# Nanobody substitutions against a carboxymuconolactone decarboxylase-like protein

The target was a carboxymuconolactone decarboxylase-like domain-containing protein from Pseudomonadota, and the sequence used may represent one domain of it. The binder was a 114-residue nanobody (VHH).

Target sequence: MSDNSYWDAGYAHMVRMMGPEFAKAMEVNAGSGGFAADVGKMAVEFAFGAVWSRPGLELKHRSAVVIGALIASRQPDELRNHLRFGLNNGLSVEEIQEIIIQTLPYVGFPAVSSALGVAIEVLRERGLDGGMRSAEESGLL

Starting nanobody: QVQLVESGGGLVQVGGSLRLSCVVSGSVSRILVIGWYRQAPGKRREMVADIIITGYTNYAGSVKGRFTISRDNAKKTSYLQMNNVKPEDTGVYYCRLQDDGDYWGQGTQVTVSS

Computed backbone of the complex, before any changes:
């Protein structure tokens, strides 16, 4: 019987999804004893070690669920992070587009417009944007 | 320093099998994440499979059910068993190790002939 640490599983998922530099920064913060450092520890152990490590749903589908939730809750900073993680988990540009469109009937055009802006920034940083412009950049909002 | 050496690539017929190996050498404390990426000519490098320190595996949809990743911690080696290969599996296969750093091998060519 294997005794797996939720920390080890969570940290390895973070290294995989976010890169070793980001994961190291989280490790340092979680172990710092500073303001709310335990929130970072819980993110590694509970979110990534316990939830993201579950079988039964592929990582890219888990990313799609999280992206949808962040669009609905209007959380653009975390949405930016989870779009990056979604690309690293195997979401294509087209799949990201369809995820955003799929939320439209349930969250409305303002939330989707905001999400498109964030997504274009992330795709641009990866060289995947193909010259896209957001509604805001095009002067439509 | 950390070095990744891929081997086992080559020519394989459609429907055949091939086993790739990636041997990790040098100063590495743990192998947190080790995996395989591939790049076909004119295409972006894409993830094929990886395996983390706890044994959790992840596969691209296009290879699930046909490819199997494994690791042998004692030998510091990852294996990619490629079964029922298809022409779209042709490309250069790269081993990737993530621990305190992010390391890539030089790649091994896999060519699937019809």

The site comprised a helical stretch near the target's N terminus, including D8, A9, Y11, A12, H13, V15 and R16, and a helix-and-loop patch running from S53 to L59. Numbering is sequential along each chain and does not follow an antibody scheme. All structures and binding effects described here were computed, and none was measured in a laboratory.

In the starting model, the nanobody's R30, D50 and K64 formed salt bridges with target D8, R16 and E58, respectively, while side chains from all three CDRs packed against the site. Each candidate was made from the incumbent, the best design up to that point, and compared with it. Substitutions always refer to the nanobody.

## T54D

T54, in CDR2, packed against target A9. With aspartate in its place, predicted binding was stronger, and the candidate became the incumbent.

D54 kept the A9 contact and added a hydrogen bond to target H13. Nanobody L32 and I52 also picked up packing on target A12 and R16, respectively, while V33 lost target V15. A carboxylate is a good acceptor for a histidine NH, so the new bond probably contributed to the gain.

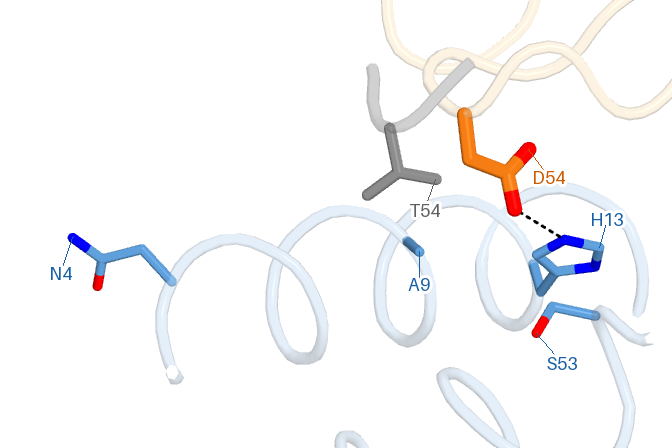
Close-up of T54D with target N4, A9, H13 and S53, showing the old side chain in gray, the new one in orange and target residues in blue. In every panel, a dashed line is a polar contact in that particular model; only those that persist from model to model count as bonds in the text.

## D99R

D99, in CDR3, only grazed target V15 and P20. The arginine candidate ranked worse and was dropped.

R99 was just as marginally in touch with those residues, so the contacts did not explain the decline. A long side chain may have been a burden where it found nothing to engage.

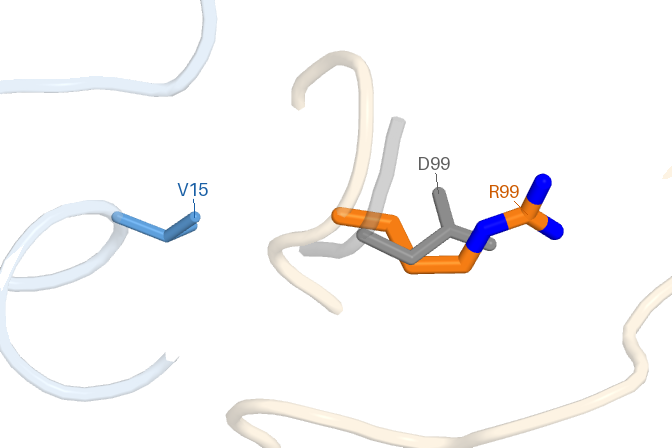
Close-up of D99R with target V15.

## R30T

R30, in CDR1, formed the salt bridge with target D8. Changing it to threonine weakened predicted binding, so arginine stayed.

T30 had no consistent contact with the target, although nanobody N58 gained packing on target L59. Threonine is short and uncharged, and the loss of the ion pair was the likely cost.

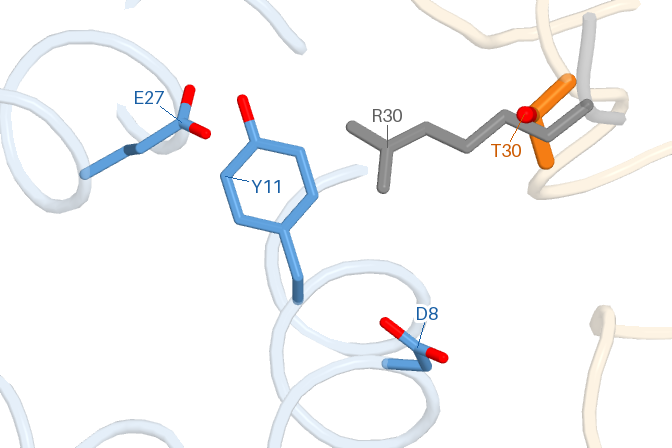
Close-up of R30T with target D8, Y11 and E27.

## D54L+D100S

D54 packed on target A9 and hydrogen-bonded to H13, while D100, in CDR3, lay near the like-charged target E27. This candidate ranked far worse and was discarded.

The model could not place the nanobody reliably, leaving no new contacts to interpret. Leucine cannot supply the hydrogen bond to H13, which may have mattered, but the effects of the two substitutions could not be separated.

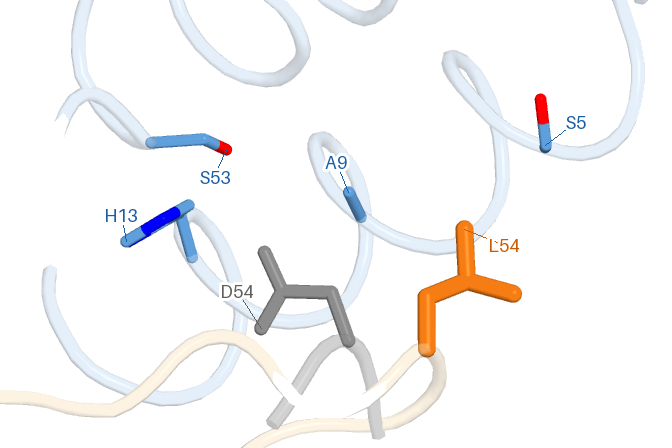
Close-up of D54L with target S5, A9, H13 and S53.

## D54A

Here D54, with its contacts to target A9 and H13, was changed alone. Predicted binding was weaker with alanine, and the incumbent stood.

A54 still packed on A9 but made no hydrogen bond. The nanobody's L32 lost target A12, and its I52 and N58 lost target R16. New packing of I53 on target D8 and N58 on target L59 did not compensate. The result suggested that touching A9 was not enough and that the bond to H13 helped seat the loop.

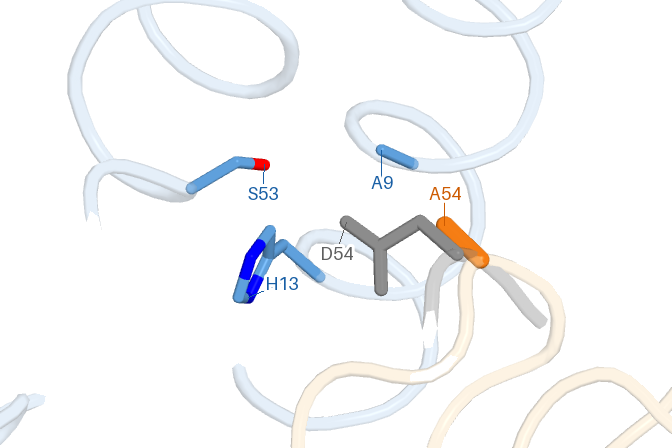
Close-up of D54A with target A9, H13 and S53.

## Y56I+Q98M

Y56, in CDR2, packed on target H13, S53 and L59 and hydrogen-bonded to the backbone of L57. Q98, in CDR3, hydrogen-bonded to the backbone of target V15. Together, the substitutions gave stronger predicted binding, and both were carried forward.

I56 packed on target H13, S53 and P55, M98 packed on target V15 and R16, and nanobody N58 gained contact with target L59. Both backbone hydrogen bonds were gone. Nonpolar packing against proline, valine and the aliphatic part of arginine plausibly outweighed them, though neither substitution could be credited individually.

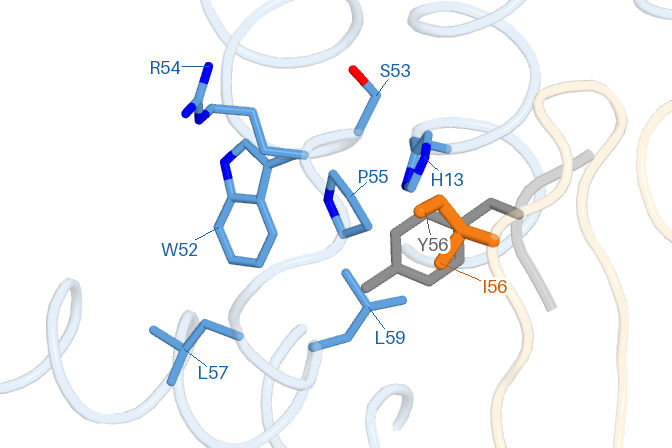
Close-up of Y56I with target H13, W52, S53, R54, P55, L57 and L59.

## I53Y+D102R

I53, in CDR2, lightly brushed target D8 and A12, and D102, in CDR3, had only a faint contact with target P20. Predicted binding became far weaker, and neither substitution was kept.

Y53 packed on D8, while R102 found no stable partner. Nanobody V33 gained target A12, and R44 hydrogen-bonded to the backbone of target R126. However, D54 lost both its A9 packing and its H13 bond, and I56 lost target P55. The bulky tyrosine may have displaced neighboring D54, although R102 could also have contributed.

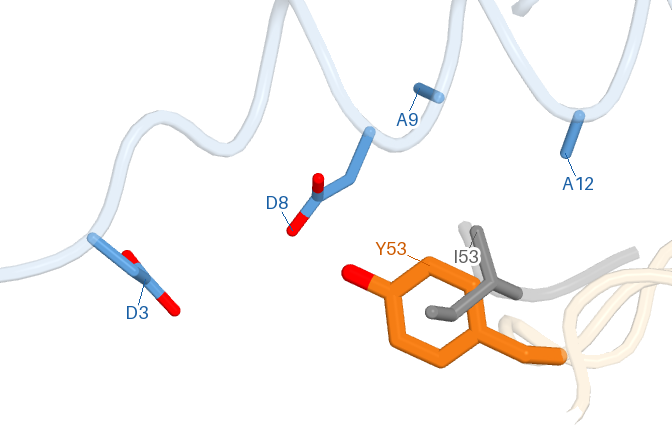
Close-up of I53Y with target D3, D8, A9 and A12.

## D99W

D99 sat at the fringe of the interface, just reaching target V15 and P20. Tryptophan there ranked worse, so the incumbent was unchanged.

Despite its large ring system, W99 made no firmer contact with either residue. As with arginine, the contacts offered no explanation, but both results were consistent with added bulk being unhelpful here.

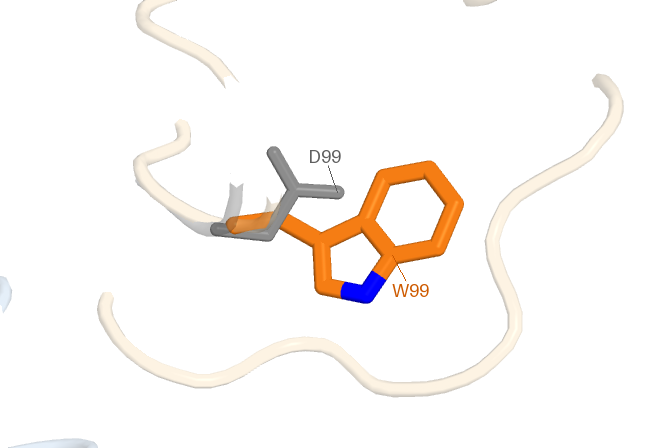
Close-up of D99W, with no target residue near enough to be drawn.

## D54F

Phenylalanine replaced D54, the residue that rested on target A9 and bonded to H13. The candidate ranked far worse and was set aside.

F54 packed on target D8 and A9 but had no bond to H13. Nanobody I56 lost target P55, and N58 lost target R16. The penalty exceeded that of alanine, suggesting that the ring both removed a useful polar interaction and disturbed the fit of CDR2.

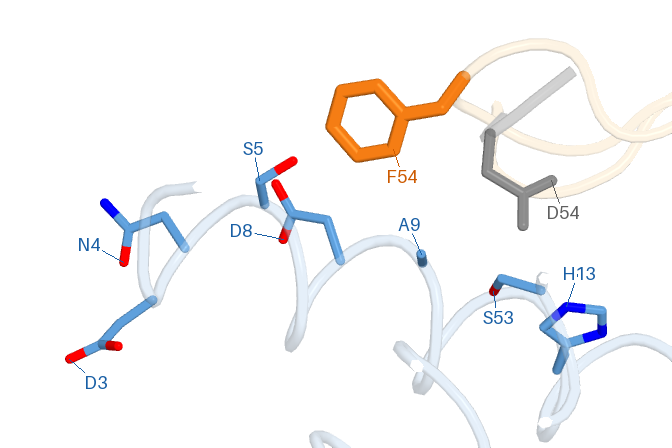
Close-up of D54F with target D3, N4, S5, D8, A9, H13 and S53.

## I52N

I52, in CDR2, packed against target A12, H13 and R16. Asparagine made predicted binding far weaker, and isoleucine was retained.

No dependable bound arrangement emerged for this candidate. The two side chains are broadly similar in size, so the likely problem was placing a polar amide where a branched hydrocarbon had covered the face of the target helix.

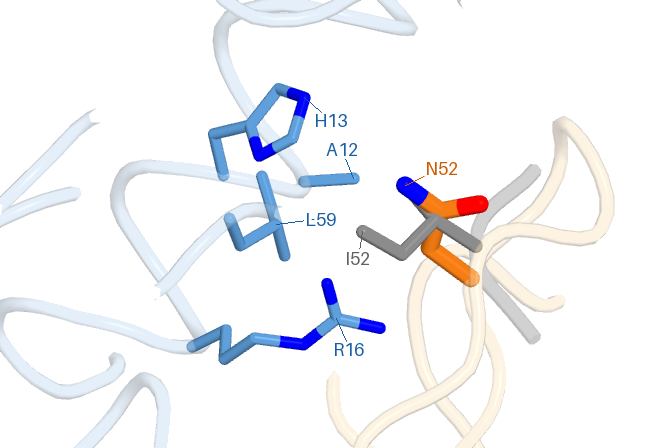
Close-up of I52N with target A12, H13, R16 and L59.

## N58S

N58, in CDR2, packed on target R16 and L59. The serine candidate ranked better and took over as the incumbent.

S58 made only glancing contact with the same residues, so added packing did not account for the gain. A smaller polar side chain may have fitted more easily beside R16, which also had to accommodate nanobody D50 and I52.

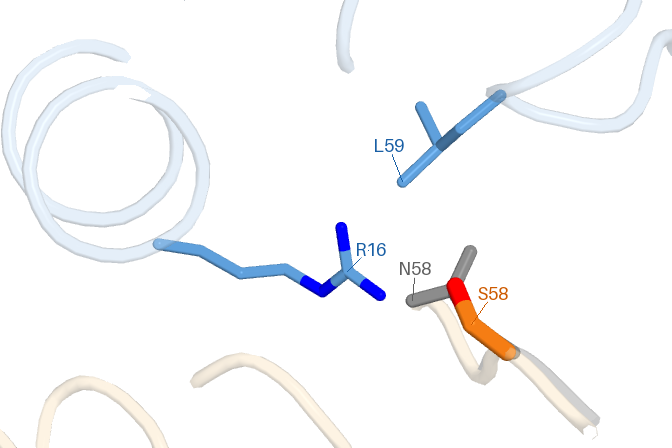
Close-up of N58S with target R16 and L59.

## D99N

D99 still had only a tenuous contact with target V15 and P20. With asparagine, predicted binding was stronger, and the substitution joined the incumbent.

N99 remained as peripheral as the aspartate, although nanobody V33 gained packing on target A12. The direct contacts did not reveal a cause. Given the results with arginine and tryptophan, removing the charge while keeping a small polar side chain may have been what suited this position.

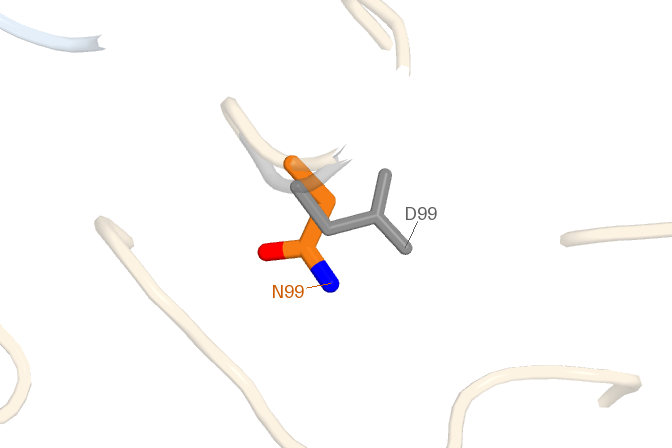
Close-up of D99N, with no target residue near enough to be drawn.

## D100V

In this incumbent, D100 just skimmed target P20. Valine ranked worse and was not adopted.

V100 came no more firmly against P20, leaving the result unexplained by contacts. A branched hydrophobic residue may have suited the CDR3 loop less well than aspartate did.

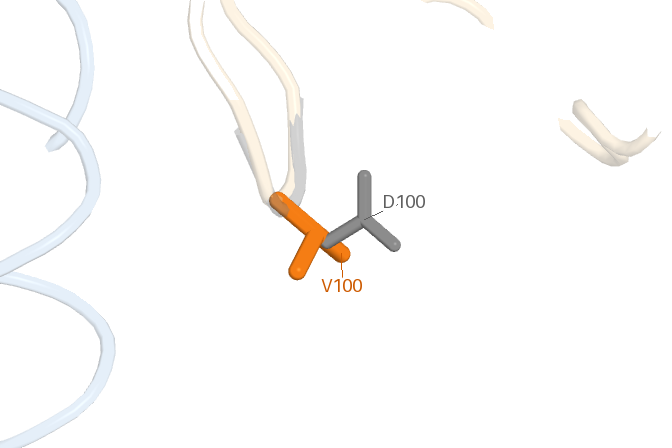
Close-up of D100V, with no target residue near enough to be drawn.

## I56N

By this stage, I56 packed on target H13, S53, P55 and L59. Predicted binding weakened with asparagine, so isoleucine remained.

N56 kept H13 and formed a hydrogen bond to the backbone of S53, but it no longer packed on P55 or L59. The bond apparently could not replace that nonpolar coverage. This agreed with the earlier candidate in which tyrosine's backbone bond had been dispensable.

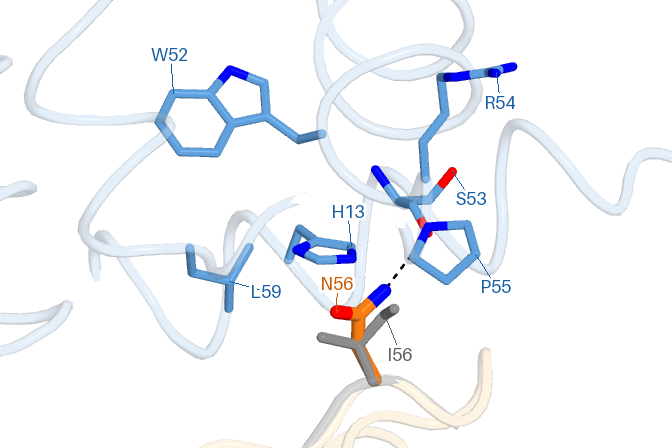
Close-up of I56N with target H13, W52, S53, R54, P55 and L59.

## V33M+I53Y

V33, in CDR1, packed on target A12 and R16, while I53 lay loosely against target D8, A9 and A12. The pair ranked far worse, and both were rejected.

M33 kept only R16, and Y53 packed on D8 and A12. Nanobody M98 lost target R16 and gained G19. Larger side chains may have crowded the helix face. Both candidates containing I53Y fared poorly, which cast suspicion on the tyrosine, but it was never tested alone.

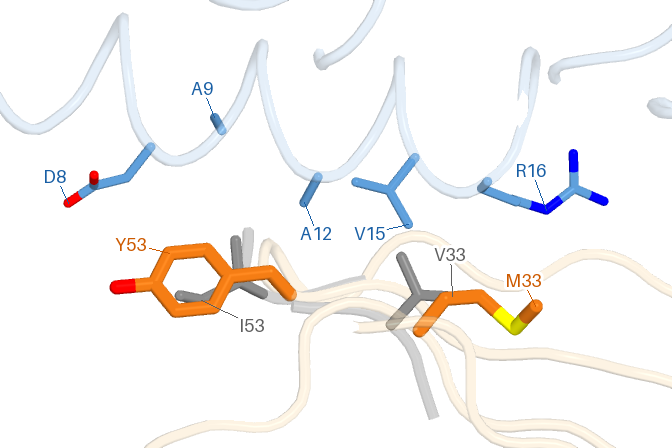
Close-up of V33M+I53Y with target D8, A9, A12, V15 and R16.

## The resulting design

The best design overall was the incumbent established by D99N, carrying T54D+Y56I+N58S+Q98M+D99N. It ranked far better than the starting nanobody, and its interface was predicted with confidence. In the final model, S58 hydrogen-bonded to target R16, an interaction not seen when the serine was introduced.

Final nanobody: QVQLVESGGGLVQVGGSLRLSCVVSGSVSRILVIGWYRQAPGKRREMVADIIIDGITSYAGSVKGRFTISRDNAKKTSYLQMNNVKPEDTGVYYCRLMNDGDYWGQGTQVTVSS

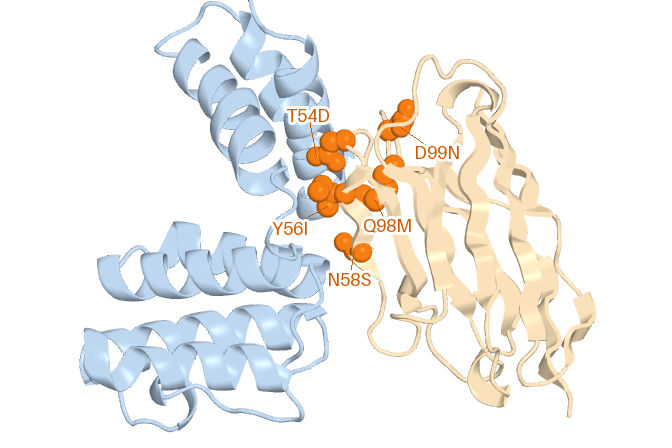
The whole final complex, with the target in pale blue, the nanobody in pale orange and side chains that differ from the start as orange spheres.

## What the predictions favored at this site

The predictions favored compact hydrophobic side chains against the target, flanked by well-placed polar partners. Nanobody I52 covered target A12, H13 and R16, and I56 reached across H13, S53, P55 and L59. Asparagine was disfavored at both positions. L32 on target Y11 and A12, V33 on A12 and R16, and M98 on R16 completed the packing, though none was varied alone.

Among the polar positions, the models preferred arginine at 30 for target D8, aspartate at 54 for target H13, and a small serine at 58 beside target R16. The salt bridges from nanobody D50 to target R16 and from K64 to target E58 were present in both the starting and final designs but were not tested. At the CDR3 fringe, asparagine did best at 99, and aspartate did better than valine at 100.

The changes to avoid were nonpolar residues at 54, large residues at 99, loss of the charged partner for target D8 and, less certainly, extra bulk at 53. Substitutions that made a new contact while disrupting the CDR2 contacts with target H13 or P55 gave weaker predicted binding.